Q: A proline in a loop of the target, the Bacillales L-amino acid N-acyltransferase YncA, lies against the second and third helices of a 92-residue minibinder.

The target is: MRLNIRFVPVEPADLDTVQDIVNSNTAYNLMENGRPERSREELLEQLSPDQHSLLIRLDGRAIGLLQYLDENPKDGYPWLGLLMIHDRLKGKGYGKAAYASYEQRLKQEGKQSVRIGVIPENEPAKRFWGSLGFQYYATKLANIGIEVDCYEKAL

The starting binder is: SDDARYALTPEQEREAAAILEEVRRESPDGRLSMRQLRREAIRRFIALLRARGMKDEETLRKRREAAVFFFARMLRELAPELKEELRRALAQ

Co-folded model of the target and the binder:
């Protein structure tokens, strides 16, 4: 019943795996930057030094990518920047299990809430996060010409 | 495992660290972001490897990828200092 989810820091040897996970999510990629896939160079830029980038593993197998900030410099809150499951593995409850594991880590660290941003057109993501108890609080500009709906959950 | 191609040697780590420190000193008010610092440090590190005669492009690509992660780790360790430098600059 309980899934064995682990988070493991991304290393150079994982880059092919990370790229496969990211590029399996074509609809998200199109919404986010207008391109269905990311080049290796774009992927390396996405793996920014100012955030944590972790593989999501289930029973030793890489199933997704997690990226988050301990503290967003703009508002001081923990910020979950990306939770992405390989497209072929969606619909199995893995996203919910990964979020639960991440949430437990935050609770153990004494965090009192967590924030996310959702692309306004991404209705499936809004339903997913709403089902987990996230509540809308603001719409903000993430980039020039791109708005992001921001949500928060009390822990 | 024989995945040494995905790691910098100890000598390469020392050289990369020195390059990052040089790049930081050339940005005296913390004007470069962590991403910009990493980008410039990687550029100089690869140039150093070429200057020493590393010609194999696949090897250089692997070293560049390893350097991305090495510098990310170093910059994360420096983050408290970088935040303090920015705070002082904004106080002026």
């Amino acid at each position: 019943m309980r899934l064995n989810i682990r988070f493991v820091p991304v290393e150079p040897a994982d880059l092919d795996t990370v790229q496969d996970i990211v590029n399996s999510n074509t609809a998200y990629n199109l919404m986010e930057n207008g391109r269905p896939e990311r080049s290796r160079e774009e992927l390396l830029e996405q793996l920014s030094p100012d955030q944590h980038s972790l593989l999501i593993r289930l029973d030793g197998r890489a199933i997704g990518l997690l990226q988050y900030l301990d503290e967003n410099p703009k508002d001081g809150y923990p910020w979950l920047g990306l939770l992405m499951i390989h497209d072929r593995l969606k619909g199995k409850g893995y996203g919910k299990a990964a979020y639960a594991s991440y949430e437990q880590r935050l609770k153990q660290e004494g965090k009192q809430s967590v924030r996310i941003g959702v692309i306004p057109e991404n209705e499936p993501a809004k339903r997913f996060w709403g089902s987990l108890g996230f509540q809308y609080y603001a719409t903000k500009l993430a980039n020039i010409g791109i708005e992001v709906d921001c949500y928060e959950k009390a822990l | 495992s024989d995945d040494a191609r995905y790691a910098l040697t100890p000598e390469q780590e020392r050289e990369a660290a020195a390059i990052l420190e040089e790049v930081r000193r050339e940005s005296p008010d913390g004007r470069l972001s962590m991403r910009q610092l990493r980008r410039e440090a990687i550029r100089r590190f690869i140039a150093l490897l070429r200057a020493r005669g590393m010609k194999d492009e696949e090897t250089l690509r692997k070293r560049r990828e390893a350097a991305v992660f090495f510098f990310a780790r170093m910059l994360r360790e420096l983050a408290p200092e970088l935040k303090e430098e920015l705070r002082r600059a904004l106080a002026q």

How are swaps in the binder judged?

A: Each trial is compared with the template, the best design so far. All structures and outcomes here are computed, not measured.

Q: Binder Phe69, on helix 3, rests against target Val10, Glu11, Pro12 and Leu15. With F69I, is the binder predicted to become less sticky?

A: No, much stickier in the prediction, and this becomes the template. Ile69 keeps those contacts except Val10. Elsewhere, binder Arg35 gains bonds to target Asp50 and the Glu45 backbone, while binder Arg39 loses its salt bridge to Glu45. A smaller hydrophobic side chain may let the helices settle better.

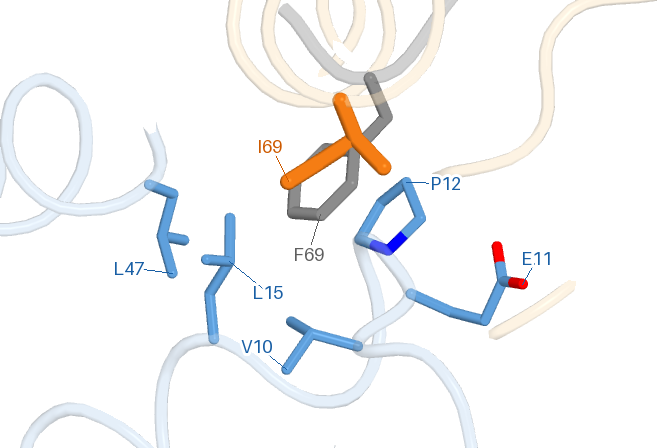
F69I, with the old side chain gray, the new one orange, and target Val10, Glu11, Pro12, Leu15 and Leu47 blue. In every panel, a dashed line is a polar contact in that particular model; the description keeps to bonds found in a majority of the models.

Q: Binder Arg38, on helix 2, hydrogen-bonds to the target's Leu47 backbone. On helix 3, Glu65 pairs with target Arg40, and Ala72 touches that proline, Pro49. Does R38M+E65F+A72G favour binding or disfavour it?

A: It is predicted to disfavour binding strongly. No reliable arrangement emerges. Losing polar anchors may matter, but no swap is isolated.

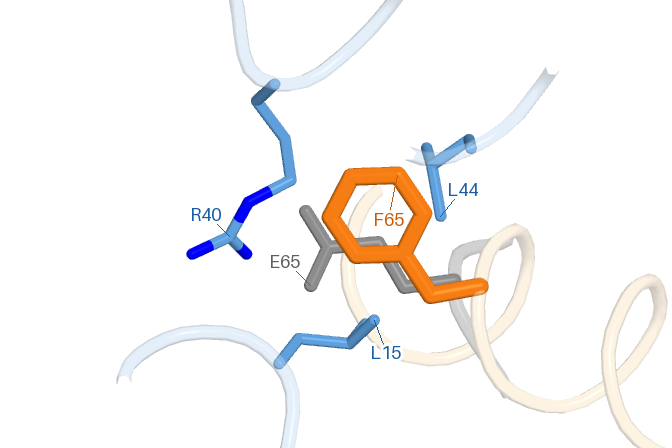
E65F laid onto the template's pose, beside target Leu15, Arg40 and Leu44.

Q: What is the expected outcome of R38K, changing only the residue bonded to target Leu47?

A: Greatly diminished binding is expected. Lys38 bonds to the target's Ser48 backbone instead, and binder Met34 leaves target Pro49 and Asp50. Positive charge alone seems insufficient here.

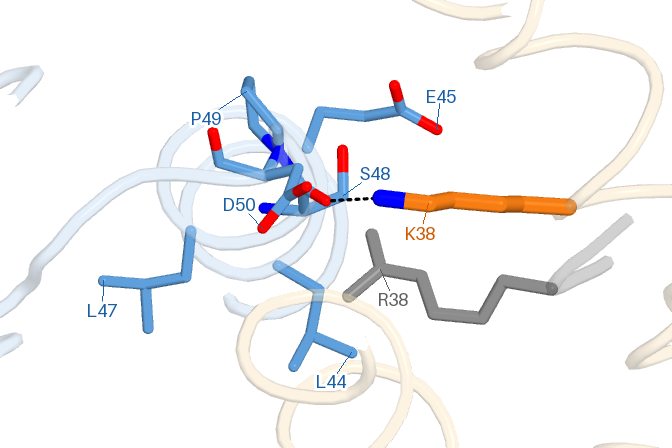
R38K beside target Leu47, Ser48, Pro49 and Asp50.

Q: Binder Tyr6, in a loop, touches target Pro12 and Ala13. On helix 3, Ile69 meets target Glu11, Pro12 and Leu15, and Leu75 meets target Pro49. Does Y6R+I69V+L75Y make the binder less sticky?

A: Yes, far less in the prediction, with no convincing placement. Three packing residues change together, so any could be responsible.

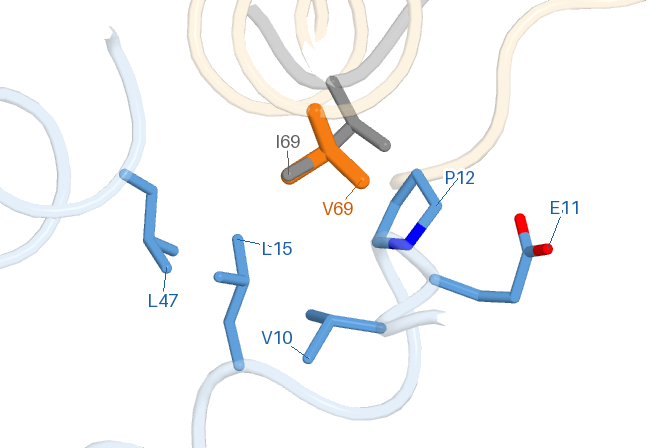
I69V beside target Val10, Glu11, Pro12 and Leu15.

Q: Does R38L, replacing the arginine that holds the target's Leu47 backbone, favour binding or disfavour it?

A: As modelled, it strongly disfavours binding, and the binder finds no settled position. Leucine's side chain is shorter and cannot hydrogen-bond, so it may offer too little packing in exchange.

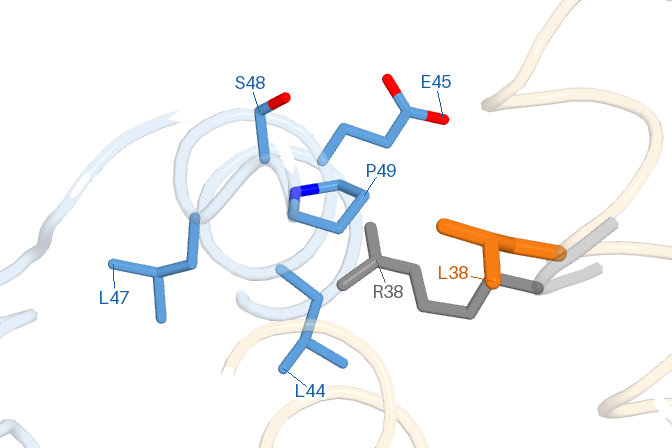
R38L beside target Leu44, Glu45, Leu47 and Pro49.

Q: Binder Ile46 on helix 2, Lys55 in a loop and Lys62 on helix 3 have no lasting contact with the target. What is expected of I46V+K55T+K62R?

A: Improved binding is expected, and all three swaps enter the template. The new residues make no lasting contact either, so the contacts do not explain the gain.

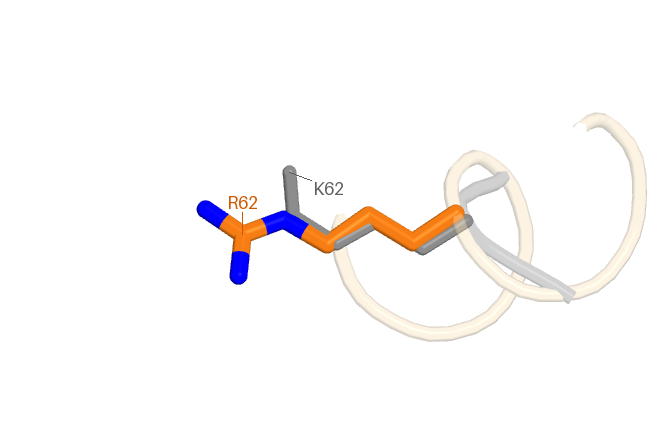
K62R, with no target residue near enough to be drawn.

Q: Along binder helix 3, Glu65 pairs with target Arg40 and touches Leu15 and Leu44. Binder Ala66 meets target Pro12, and binder Arg73 pairs with target Glu11. With E65I+A66L+R73H, is the binder less sticky?

A: Yes, predicted binding falls steeply, leaving no dependable complex. Lost salt bridges or crowding at Pro12 could account for it.

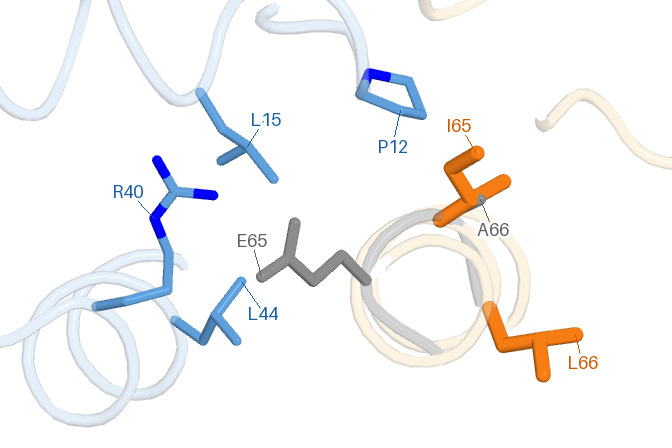
E65I and A66L laid onto the template's pose, beside target Pro12, Leu15, Arg40 and Leu44.

Q: Binder Arg35, on helix 2, bonds to target Glu45, Ser48 and Asp50 and leans on Pro49. Does R35W help binding or hinder it?

A: It is predicted to hinder binding severely, and the binder's placement becomes uncertain. Tryptophan is bulky and uncharged, which probably suits these acidic neighbours poorly.

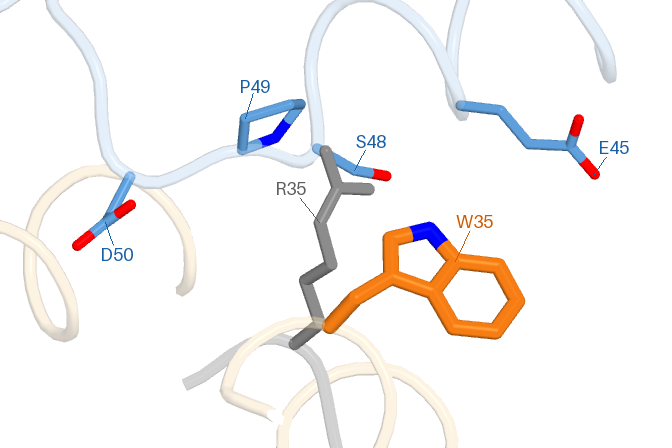
R35W beside target Glu45, Ser48, Pro49 and Asp50.

Q: Binder Met34, also on helix 2, lies against target Pro49 and Asp50. What is the expected outcome of M34N?

A: Much weaker binding is expected. Asn34 still touches Pro49 and hydrogen-bonds to Asp50, but binder Arg35 loses its salt bridge to that aspartate. The new bond may displace a more useful one, and asparagine offers the proline less nonpolar surface.

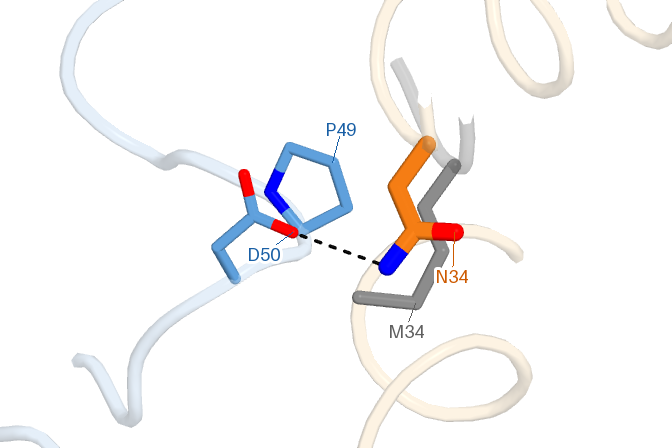
M34N beside target Pro49 and Asp50.

Q: Binder Arg14, on helix 1, has no stable target contact. Binder Arg38 now bonds to the backbone of target Leu44 and Leu47 and, like binder Leu75, touches Pro49. Does R14A+R38N+L75I reduce stickiness?

A: Yes, greatly, as modelled. Asn38 and Ile75 still reach Pro49, but the backbone bonds vanish, and binder Met34 and Arg35 lose some contact with the loop. Asparagine may be too short, though its effect is not isolated.

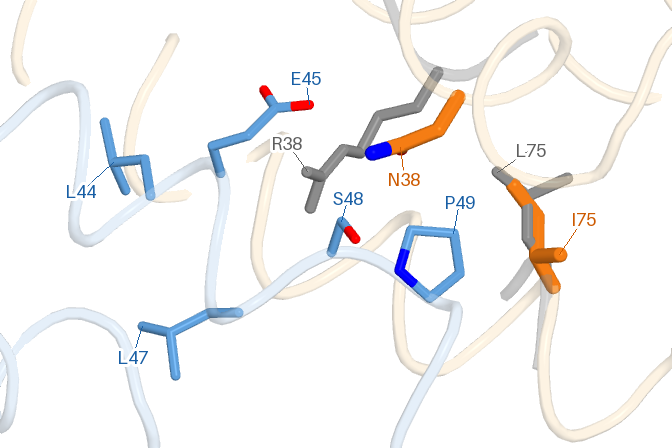
R38N and L75I beside target Leu44, Leu47 and Pro49.

Q: Binder Met34 and Arg35 hold the target around Pro49 and Asp50, and binder Ala66 touches target Pro12. Does M34N+R35H+A66M favour binding or disfavour it?

A: Computed binding is heavily disfavoured, with no trustworthy arrangement. M34N is already costly alone, and histidine probably cannot sustain arginine's salt bridges, but each swap's share is unknown.

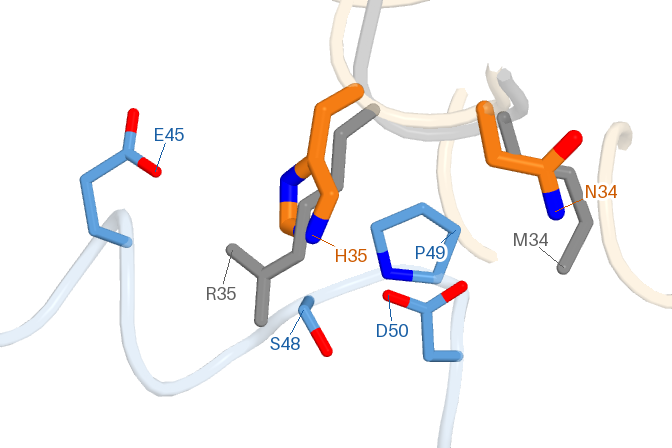
R35H and M34N laid onto the template's pose, beside target Glu45, Ser48, Pro49 and Asp50.

Q: Binder Arg38 grips the target's Leu44 and Leu47 backbone, while binder Arg63 and Ala79, on helix 3, lack regular target contacts. What is expected of R38W+R63K+A79E?

A: Binding is expected to improve, and this becomes the template. Trp38 spreads over target Glu45, Leu47, Ser48 and Pro49. Binder Arg39 and Lys83 gain salt bridges to target Glu45 and Glu71 respectively, and binder Arg76 reaches Pro49, although binder Met34 and Arg35 give up some contacts. A broad ring may repay the lost backbone bonds where leucine cannot, but the other two swaps could contribute.

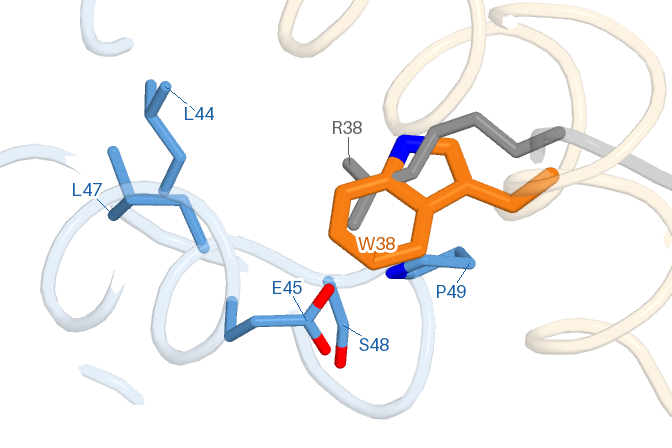
R38W beside target Glu45, Leu47, Ser48 and Pro49.

Q: Ser1, at the binder's tip, has no consistent target contact. Binder Arg35 pairs with target Asp50, and binder Ile69 covers target Val10, Glu11, Pro12 and Leu15. Is S1L+R35S+I69R less sticky?

A: Yes, far less by prediction, with no clear docking position. Removing a salt bridge and pushing a charge into a largely nonpolar patch are both plausible causes.

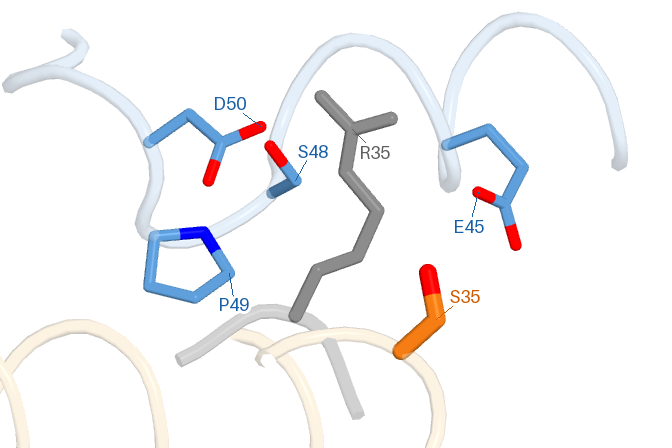
R35S laid onto the template's pose, beside target Glu45, Ser48, Pro49 and Asp50.

Q: S1W+A66L+A72V changes that same tip and the binder alanines touching target Pro12 and Pro49. Does it favour binding or disfavour it?

A: It strongly disfavours modelled binding, and no reliable complex forms. One or both alanines may sit where larger side chains do not fit.

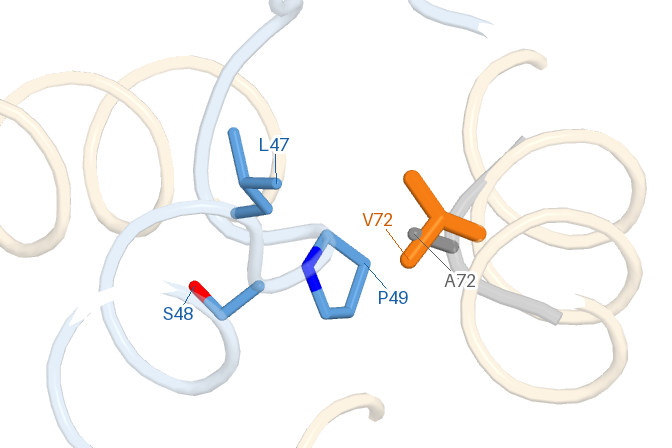
A72V laid onto the template's pose, beside target Leu47, Ser48 and Pro49.

Q: What is expected of A72E alone, at the alanine facing target Pro49?

A: Sharply diminished binding is predicted, without a credible placement. Glutamate probably brings too much bulk and charge against the proline ring.

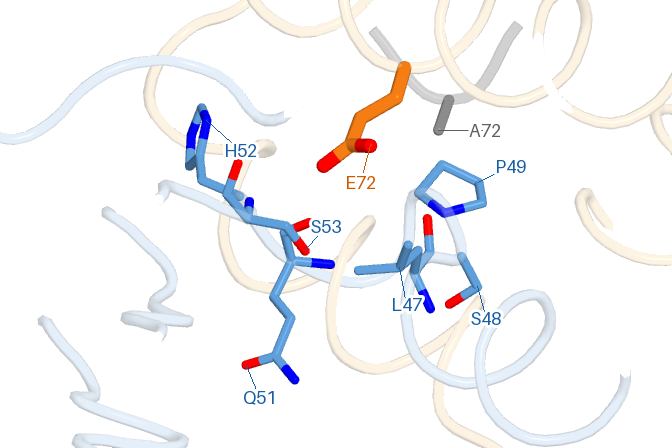
A72E laid onto the template's pose, beside target Leu47, Pro49, Gln51 and His52.

Q: With A72F at that same Pro49 contact, does the binder become less sticky?

A: Yes, much less in the prediction. Phe72 reaches target Leu47, Ser48 and Pro49, but binder Trp38 loses the first two, and binder Glu65 leaves target Leu44. The two rings seem to compete for one surface.

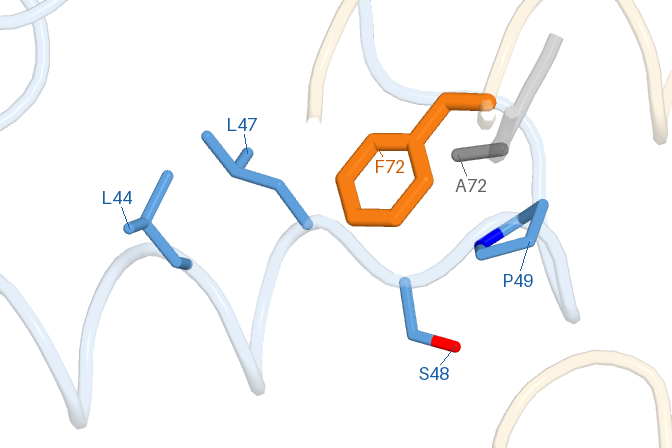
A72F beside target Leu44, Leu47, Ser48 and Pro49.

Q: Binder Arg39, on helix 2, pairs with target Glu45, while binder Ala72 and Leu75 touch Pro49. Does R39P+A72G+L75K favour binding or disfavour it?

A: Predicted binding suffers greatly, and no firm arrangement appears. Proline and glycine may destabilise the helices, and lysine may pack poorly, but these effects cannot be separated.

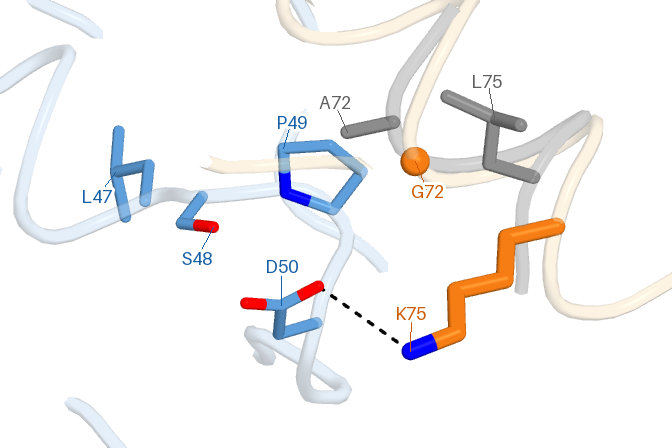
L75K and A72G beside target Leu47, Ser48, Pro49 and Asp50.

Q: Which design comes out best overall?

A: The one carrying F69I+I46V+K55T+K62R+R38W+R63K+A79E. It is predicted to bind far better than the start, with a confidently modelled interface.

Its sequence is: SDDARYALTPEQEREAAAILEEVRRESPDGRLSMRQLWREAIRRFVALLRARGMTDEETLRRKREAAVIFFARMLRELEPELKEELRRALAQ

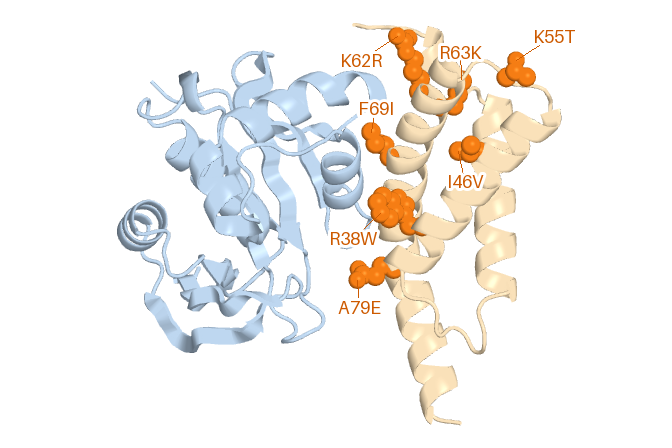
The final complex, with the target pale blue, the binder pale orange, and side chains that differ from the start as orange spheres.

Q: What does this target want from a binder?

A: The predictions favour close packing around target Pro49, from binder Met34, Trp38, Leu75 and a small Ala72. At the target's Pro12 and Leu15 patch, they prefer isoleucine to phenylalanine at binder position 69, with Ala66 alongside.

Charged binder residues border this packing: Arg35 pairs with target Asp50, Arg39 with Glu45, Arg64 with Glu41, Glu65 with Arg40, Arg73 with Glu11, and Lys83 with Glu71. Of these, only Arg35 has support from a lone swap.

The predictions argue against bulk or negative charge at binder position 72, asparagine at 34, tryptophan at 35, and lysine or leucine at 38. Enlarging Ala66 also looks unfavourable, though that evidence comes only from combined swaps.